Changes to a minibinder against AF_0758

The starting design was a minibinder of 92 residues, and the prediction could not settle on how it sat against its target, the uncharacterized protein AF_0758 from Archaeoglobus fulgidus. All structures and binding outcomes here were estimated by computation, and none was measured.

Target sequence: NTMTEDMKRSVMSQSLEQSFKKIQYIIHSVSFGEVPSQAVEIELQGGTLTLDKSDPEFIVAFVNYTETNPSNLPCGRVPNSVPLCINLSTGRLYTACTHTGYNFSACTLNHTIGKIVYRYKDWFLTLEAGSVFSKYSNQDYSKLLYEPRILYNATLSTPGKRFLVMTIPLLDGELSIGGSGRFRFVLNEGNSNVSLISVSNLGQDFNDAYVILRGTENKDAWCRFFERSGDVFNTTLDDTKTSYRRCSNSENAMASIKLSNVHEIIVIFRQVLFST

Starting binder: SDRYEIRVRTNDPLEARLIAFEIQYLAYEMGYEVEIVIEGDEVRIRFRGDPDELEEFLDAIRYIAQRFAKRLAWRLGKPVPEITVTVHTEDS

Co-folded model of the target and the binder:
């Protein structure tokens, strides 16, 4: 019985993982306008599939460590950004820098981007920020199954210059299905909410840029991905000396990366709407 | 397998970066390993494969470049940009 149940769970997990890979692909296709709408059929095999619009939050912050008043920052150079104070220890945003020494003035861009979650007993599959993760409830860490859409291997013709391009799907709409059998839902192109940020000459007005995913259950997997990507980009991970604590053991459910040697950052937010 | 360099010329450096992102995703989905270098308004994609794989990849890149140009122009309210795709053998 135990071996038969283990075989059933293995087949089930492979089927659901492949379904999430297909969903990831379809999100890309709809996000970039290749098709305006596409249906997905999925066998849930006794589990549930839900859209959670409350978490996570995706933040890009261009930080000035010496400016005490965020309103003095030239945030017009960072399209669609807002001058705020960011706590780099927690990822929390404030209108004024009146807190501890972890608070810095920044030009910030943030969105609550949502996630879809499949749950069967103690097993979770999550799609968030274009990535797919597997986690069991009795474990402190997640497994990254399908990587996010980040361009990080390219270089400008001038040695040492790097750029980072990210496309982050904003998941909205309605999805709450579950049970045995075959289910259908539709992914639709949403409103165009494209935020293109190209920040050249970061060192003139800003000390560092940070990419932060706040409110994620998959912080350890995100941190491992960022660490690996940092080697590829030769990009310093956020708080390299402490990223283990923040990423693998952080109480704030936060993963972050500091981009000290990146000359341009392009973040594209594209809304995708779920319906049943 | 042979080594090729695919060059995608765009109208400005921002377009080059955006289409490079699309091409990287395409390569990932097709199971191809690529190295992408962006020089000004040109994307250079180093690819290793046989001629059939190259033809398949080139057809996909041309399709994406055409769709990308139309969607970008539509969203920005601008004329459709000219995007050209050429291929070079690295040893030539």
């Amino acid at each position: 019985n135990t071996m038969t149940e283990d075989m059933k769970r293995s087949v089930m997990s492979q089927s659901l993982e492949q379904s999430f890979k297909k969903i990831q692909y379809i999100i890309h296709s709809v996000s970039f306008g290749e098709v305006p709408s596409q249906a997905v059929e999925i066998e849930l095999q006794g589990g549930t599939l839900t859209l959670d619009k409350s978490d996570p939050e995706f933040i890009v912050a261009f930080v000035n460590y010496t400016e005490t008043n965020p309103s003095n920052l030239p945030c017009g150079r960072v399209p669609n950004s807002v001058p705020l104070c960011i706590n780099l220890s927690t990822g929390r945003l404030y209108t004024a820098c009146t807190h501890t020494g972890y608070n810095f003035s920044a030009c910030t861009l943030n969105h609550t981007i949502g996630k879809i979650v499949y749950r069967y007993k103690d097993w979770f599959l999550t799609l968030e920020a274009g990535s797919v993760f597997s986690k069991y409830s009795n474990q402190d860490y997640s497994k990254l199954l399908y990587e996010p859409r980040i361009l990080y291997n390219a270089t400008l013709s001038t040695p040492g210059k790097r750029f980072l391009v990210m496309t982050i799907p904003l998941l909205d709409g309605e999805l709450s299905i579950g049970g045995s059998g075959r289910f259908r839902f539709v992914l639709n192109e949403g409103n165009s909410n494209v935020s293109l940020i190209s920040v050249s000459n970061l060192g003139q007005d800003f000390n560092d840029a940070y990419v932060i995913l706040r409110g994620t259950e998959n912080k350890d997997a995100w941190c491992r991905f960022f660490e690996r990507s940092g080697d590829v980009f030769n990009t310093t991970l956020d708080d390299t000396k402490t990223s283990y604590r923040r990423c693998s053991n952080s109480e704030n459910a936060m993963a972050s990366i500091k981009l000290s040697n990146v000359h341009e950052i392009i973040v594209i937010f594209r809304q995708v709407l779920f319906s049943t | 397998s042979d080594r090729y360099e695919i060059r995608v010329r765009t109208n400005d450096p921002l377009e080059a970066r955006l289409i490079a992102f699309e091409i990287q995703y395409l390569a990932y989905e097709m199971g191809y390993e690529v190295e992408i270098v962006i020089e000004g308004d040109e994307v250079r994609i180093r690819f290793r494969g046989d001629p059939d794989e190259l033809e398949e990849f080139l057809d996909a890149i041309r399709y994406i470049a055409q769709r990308f140009a139309k969607r970008l122009a539509w969203r920005l309210g601008k004329p459709v940009p000219e995007i050209t795709v050429t291929v070079h053998t690295e040893d030539s």

Each trial changed the best binder so far, called the reference, and was compared with it.

Trial 1 made R17E/F21I/Q24L in the binder's first helix, where the old residues had no assignable partners. The calculation rated it as poorly as the start. It still had no reliable placement, and the changes were dropped.

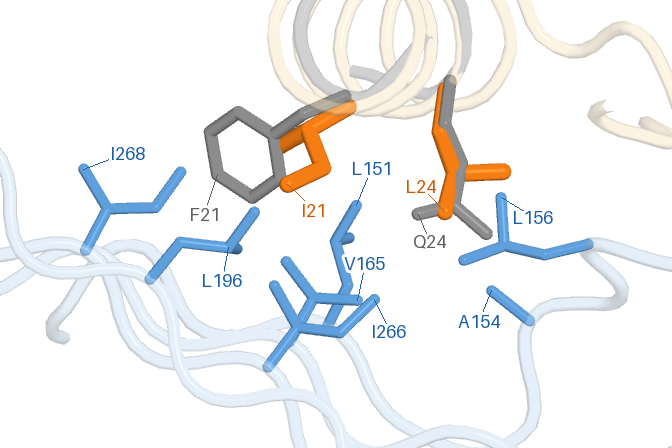
F21I/Q24L near target Leu151, Val165 and Ile266, with the old binder laid onto the new pose, old side chains gray, new ones orange and target residues blue. Here and below, any dashes link polar atoms that lie close in one sampled model; some don't hold up in repeat predictions, and the text doesn't count them.

Trial 2 tried F21W/Q24L/I38F, reaching into the second strand, again with no known contacts to lose. Predicted affinity stayed just as poor. The added hydrophobic bulk left the binder's position unresolved, and the start remained the reference.

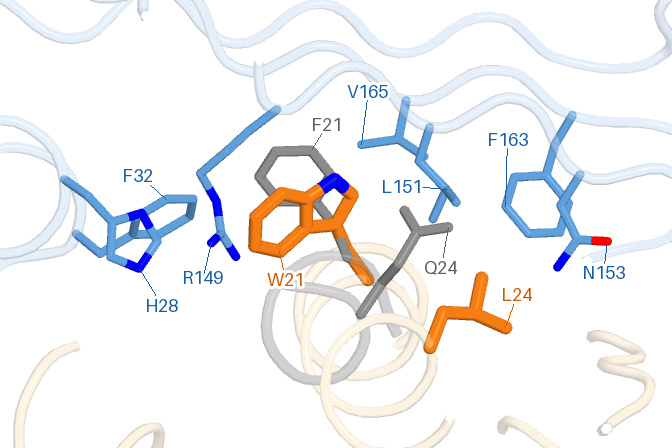
F21W/Q24L with target Arg149, Leu151 and Val165.

Trial 3 applied F21L/Y25F/E35T to the same unplaced binder. Predicted affinity was far higher, and this became the reference. Binder Leu21 now rested against target Arg149, Ile150 and Leu151, binder Phe25 lay against that same arginine, and Thr35 had no lasting partner. Leucine may have fitted where aromatic rings or beta-branched isoleucine did not, but each substitution at position 21 came with other changes.

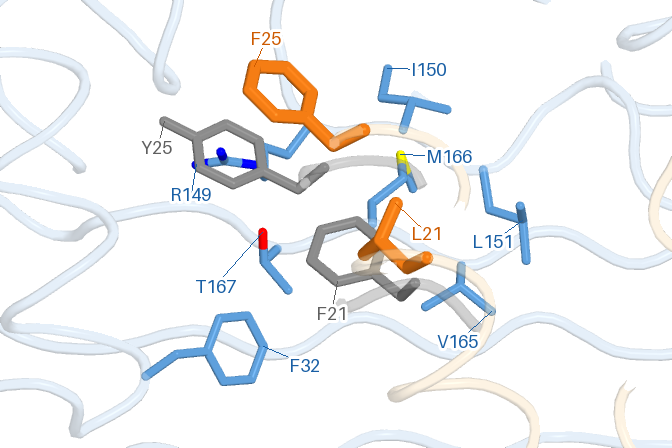
F21L/Y25F with target Arg149, Ile150 and Leu151.

Trial 4 introduced E29W/R71H. Binder Glu29 had no regular partner, while Arg71, in the second helix, hydrogen-bonded to the backbone of target Gly33 and formed a salt bridge with Glu189. The pair was predicted to be tolerated, without gain, and was not kept. Trp29 met target Lys21 and Tyr25, and His71 touched target Phe32 and Gly33 and hydrogen-bonded to Arg270. These contacts perhaps offset the lost salt bridges to Glu189.

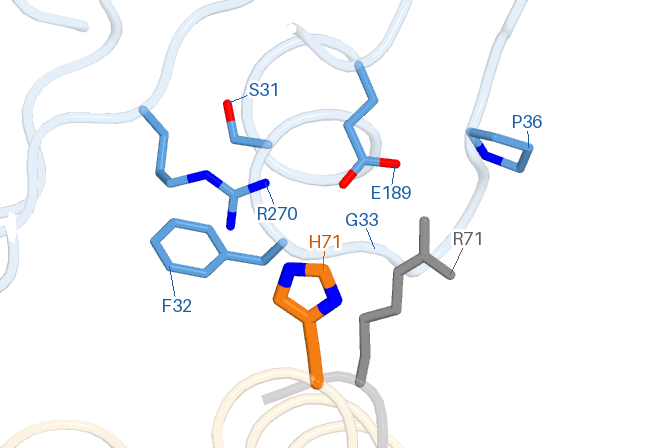
R71H with target Phe32, Gly33, Glu189 and Arg270.

Trial 5 made R17W/E22M. Binder Arg17 had lain along target Phe163 and Ile266 and paired its charge with Glu264, while binder Glu22 hydrogen-bonded to target His28 and touched Phe32. The calculation strongly disfavored the variant, which was discarded. The binder no longer had a dependable position. Removing a salt bridge and a hydrogen bond plausibly unseated it, though either change could have been responsible.

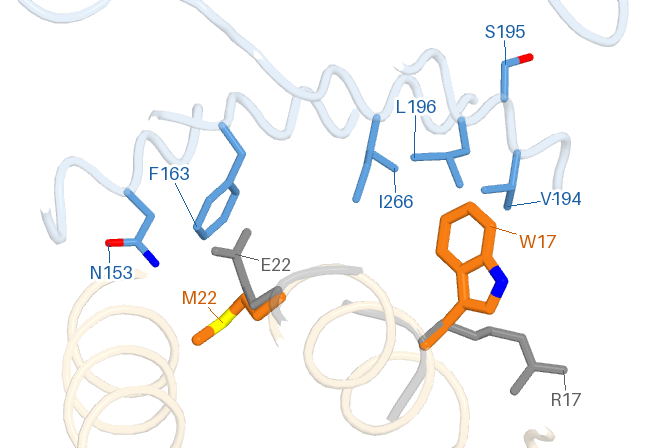
R17W/E22M near target Phe163, Leu196 and Ile266, with the old binder laid onto the new pose.

Trial 6 brought L14W/F25Y. Binder Leu14 had touched target Ile266, and Phe25 target Arg149. The result was predicted to be highly advantageous and became the reference. Trp14 spread across target Leu196, Ile266 and Ile268. The restored Tyr25 lay along target Glu147, Pro148 and Arg149, hydrogen-bonding to target Gln24 and the Glu147 backbone. The indole probably covered the hydrophobic patch more fully while the hydroxyl satisfied polar neighbors, but their shares could not be separated.

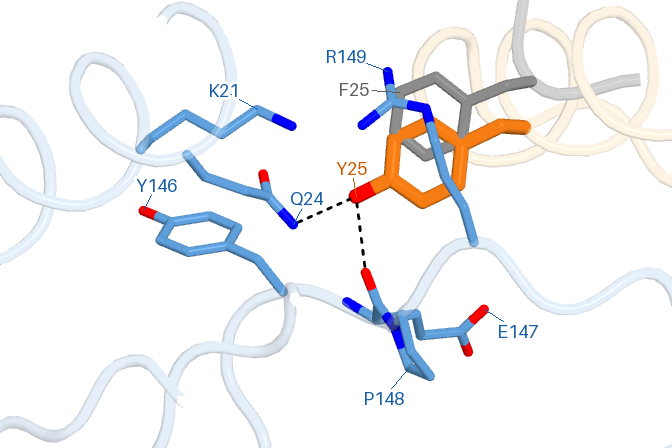
F25Y with target Gln24, Glu147, Pro148 and Arg149.

Trial 7 tested E15A/R75Y/V80T. Of the old residues, only Arg75 consistently engaged the target, hydrogen-bonding to the Ser31 and Phe32 backbone and pairing with Glu189, but lying close to the positive Arg270. Predicted affinity was about the same, so the reference stood. Tyr75 leaned on target Val194 and Arg270, and relief of charge repulsion may have balanced the lost polar bonds.

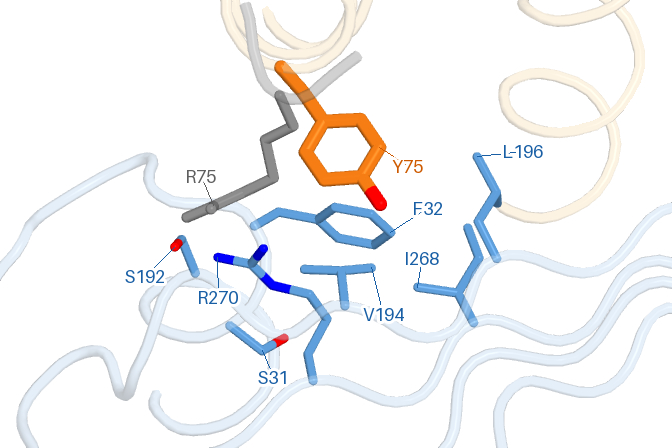
R75Y with target Phe32, Val194 and Arg270.

Trial 8 combined E15L/T35E/A60M. Binder Thr35 only grazed target Asn153, and the other two had no persistent contact. The calculation had no real preference, and nothing was carried forward. Glu35 likewise brushed Asn153, while Leu15 and Met60 found no partner. This suggested that threonine at position 35 was dispensable.

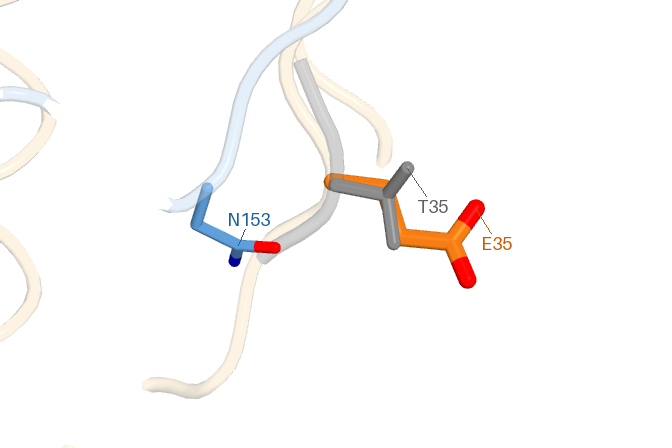
T35E beside target Asn153.

Trial 9 made A60M/K70Y/V80T, at second-helix and loop positions with no stable hold on the target. These changes were predicted to be tolerated but no better, and were set aside. The new side chains were equally unengaged, which probably explained the indifference.

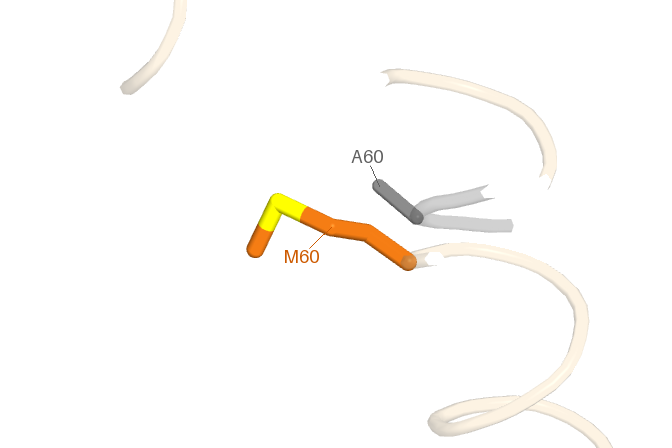
A60M, with no target residue near enough to draw.

Trial 10 tried E15L/W74R/R75W/V80T. Again only Arg75 had regular partners, including target Phe32, Glu189 and Arg270. Predicted affinity was slightly higher, and all four changes entered the reference. Trp75 lay against target Phe32 and Arg270, while the other new residues made no sustained contact. A neutral ring might suit those aromatic and cationic neighbors, but the small gain belonged to the whole set.

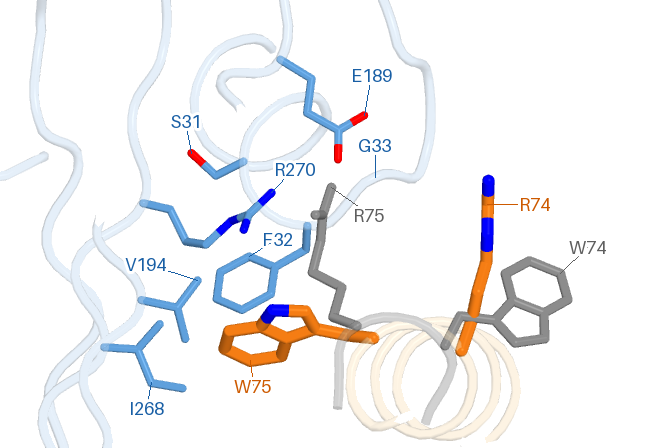
W74R/R75W with target Phe32, Glu189 and Arg270.

Trial 11 introduced L15M/K70W/W75R, replacing two unengaged residues and the tryptophan beside target Phe32 and Arg270. The computed outcome was essentially unchanged, and the reference stayed. Arg75 touched target Phe32 and recovered the Glu189 salt bridge, at the price of approaching Arg270. Tryptophan at position 75 thus seemed not to be essential.

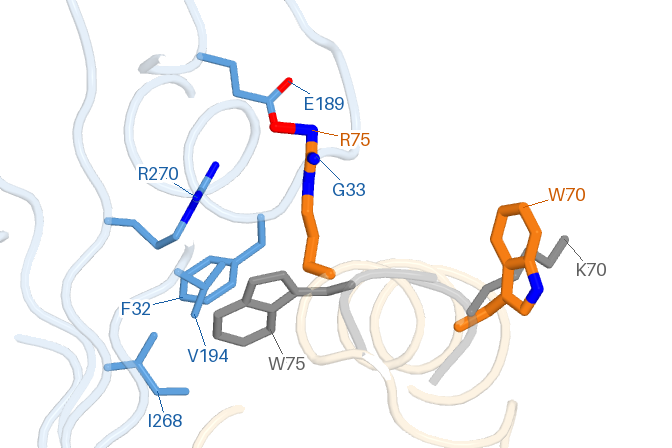
K70W/W75R with target Phe32, Glu189 and Arg270.

Trial 12 made the single change L15A, where the leucine had no lasting target contact. It was predicted to be tolerated, with no benefit, and was not adopted. Alanine had no partner either, so side-chain size apparently mattered little here.

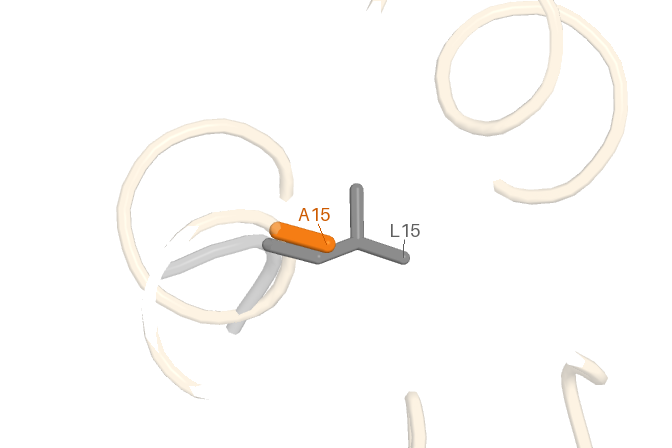
L15A, with no target residue within drawing distance.

Trial 13 applied R74W/W75R/T80V. Among the outgoing residues, only Trp75 reliably touched the target, at Phe32 and Arg270. Predicted affinity was slightly lower, and the reference was retained. Arg75 paired with target Glu189 but sat near Arg270, this time without resting on Phe32. That may have cost a little, although the same substitution was tolerated in trial 11, so positions 74 and 80 could also have contributed.

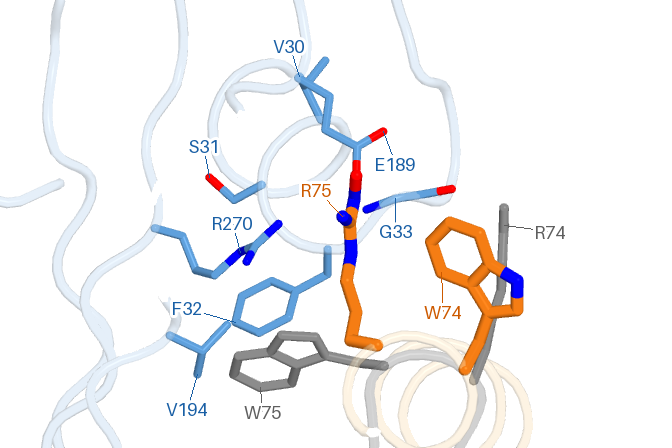
R74W/W75R with target Phe32, Glu189 and Arg270.

Trial 14 tested K70R/W75Y, exchanging the unengaged Lys70 and the ring against target Phe32 and Arg270. The calculation neither favored nor disfavored it, leaving the reference in place. Tyr75 lay against target Arg270 and hydrogen-bonded to it and to Glu189, perhaps making up for the lost Phe32 contact.

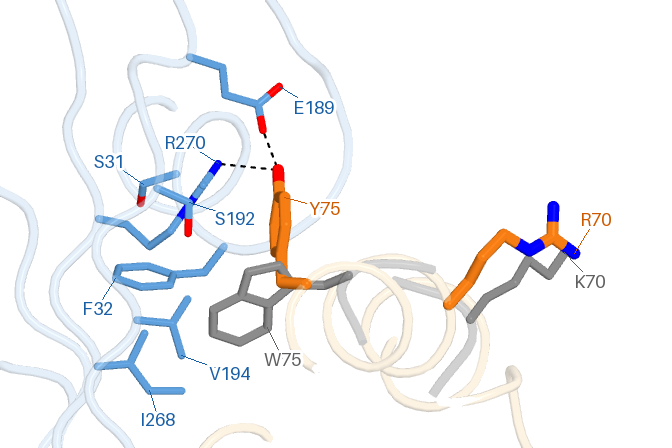
K70R/W75Y with target Phe32, Glu189 and Arg270.

The best design overall came from trial 10 and carried L14W/E15L/F21L/E35T/W74R/R75W/V80T. Its predicted affinity was far higher than that of the start, and its interface was modelled with moderate confidence.

Final binder: SDRYEIRVRTNDPWLARLIALEIQYLAYEMGYEVTIVIEGDEVRIRFRGDPDELEEFLDAIRYIAQRFAKRLARWLGKPTPEITVTVHTEDS

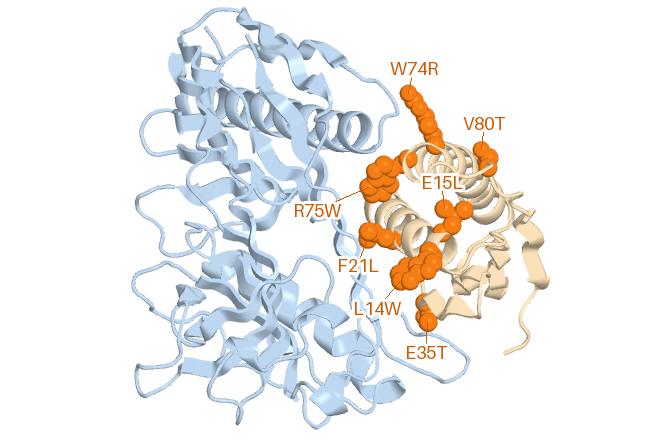
The whole final complex, with the target pale blue, the binder pale orange and side chains that differ from the start as orange spheres.

What the predictions favored against this target was a first helix combining hydrophobic contact with polar bonds. The large gains came with sets that put leucine at binder position 21, finally against target Arg149 to Leu151 and Val165 to Thr167; tryptophan at 14, over target Ile266; and tyrosine at 25, hydrogen-bonded to target Lys21, Gln24 and the Glu147 backbone. Binder Arg17 and Glu22 supplied charges complementary to target Glu264 and Arg149.

In the final model, binder Ile36 and Ile38 added backbone pairing along target Thr155 to Ser157, while binder Phe68, Arg71 and Trp75 gathered around target Phe32. Position 75 accepted tryptophan, tyrosine or arginine, with at most a slight edge for tryptophan, and positions 15, 35, 60 and 70 offered little. The predictions argued against replacing Arg17 and Glu22 together with hydrophobic residues, and gave no support to phenylalanine, tryptophan or isoleucine at position 21, though none was tested in isolation.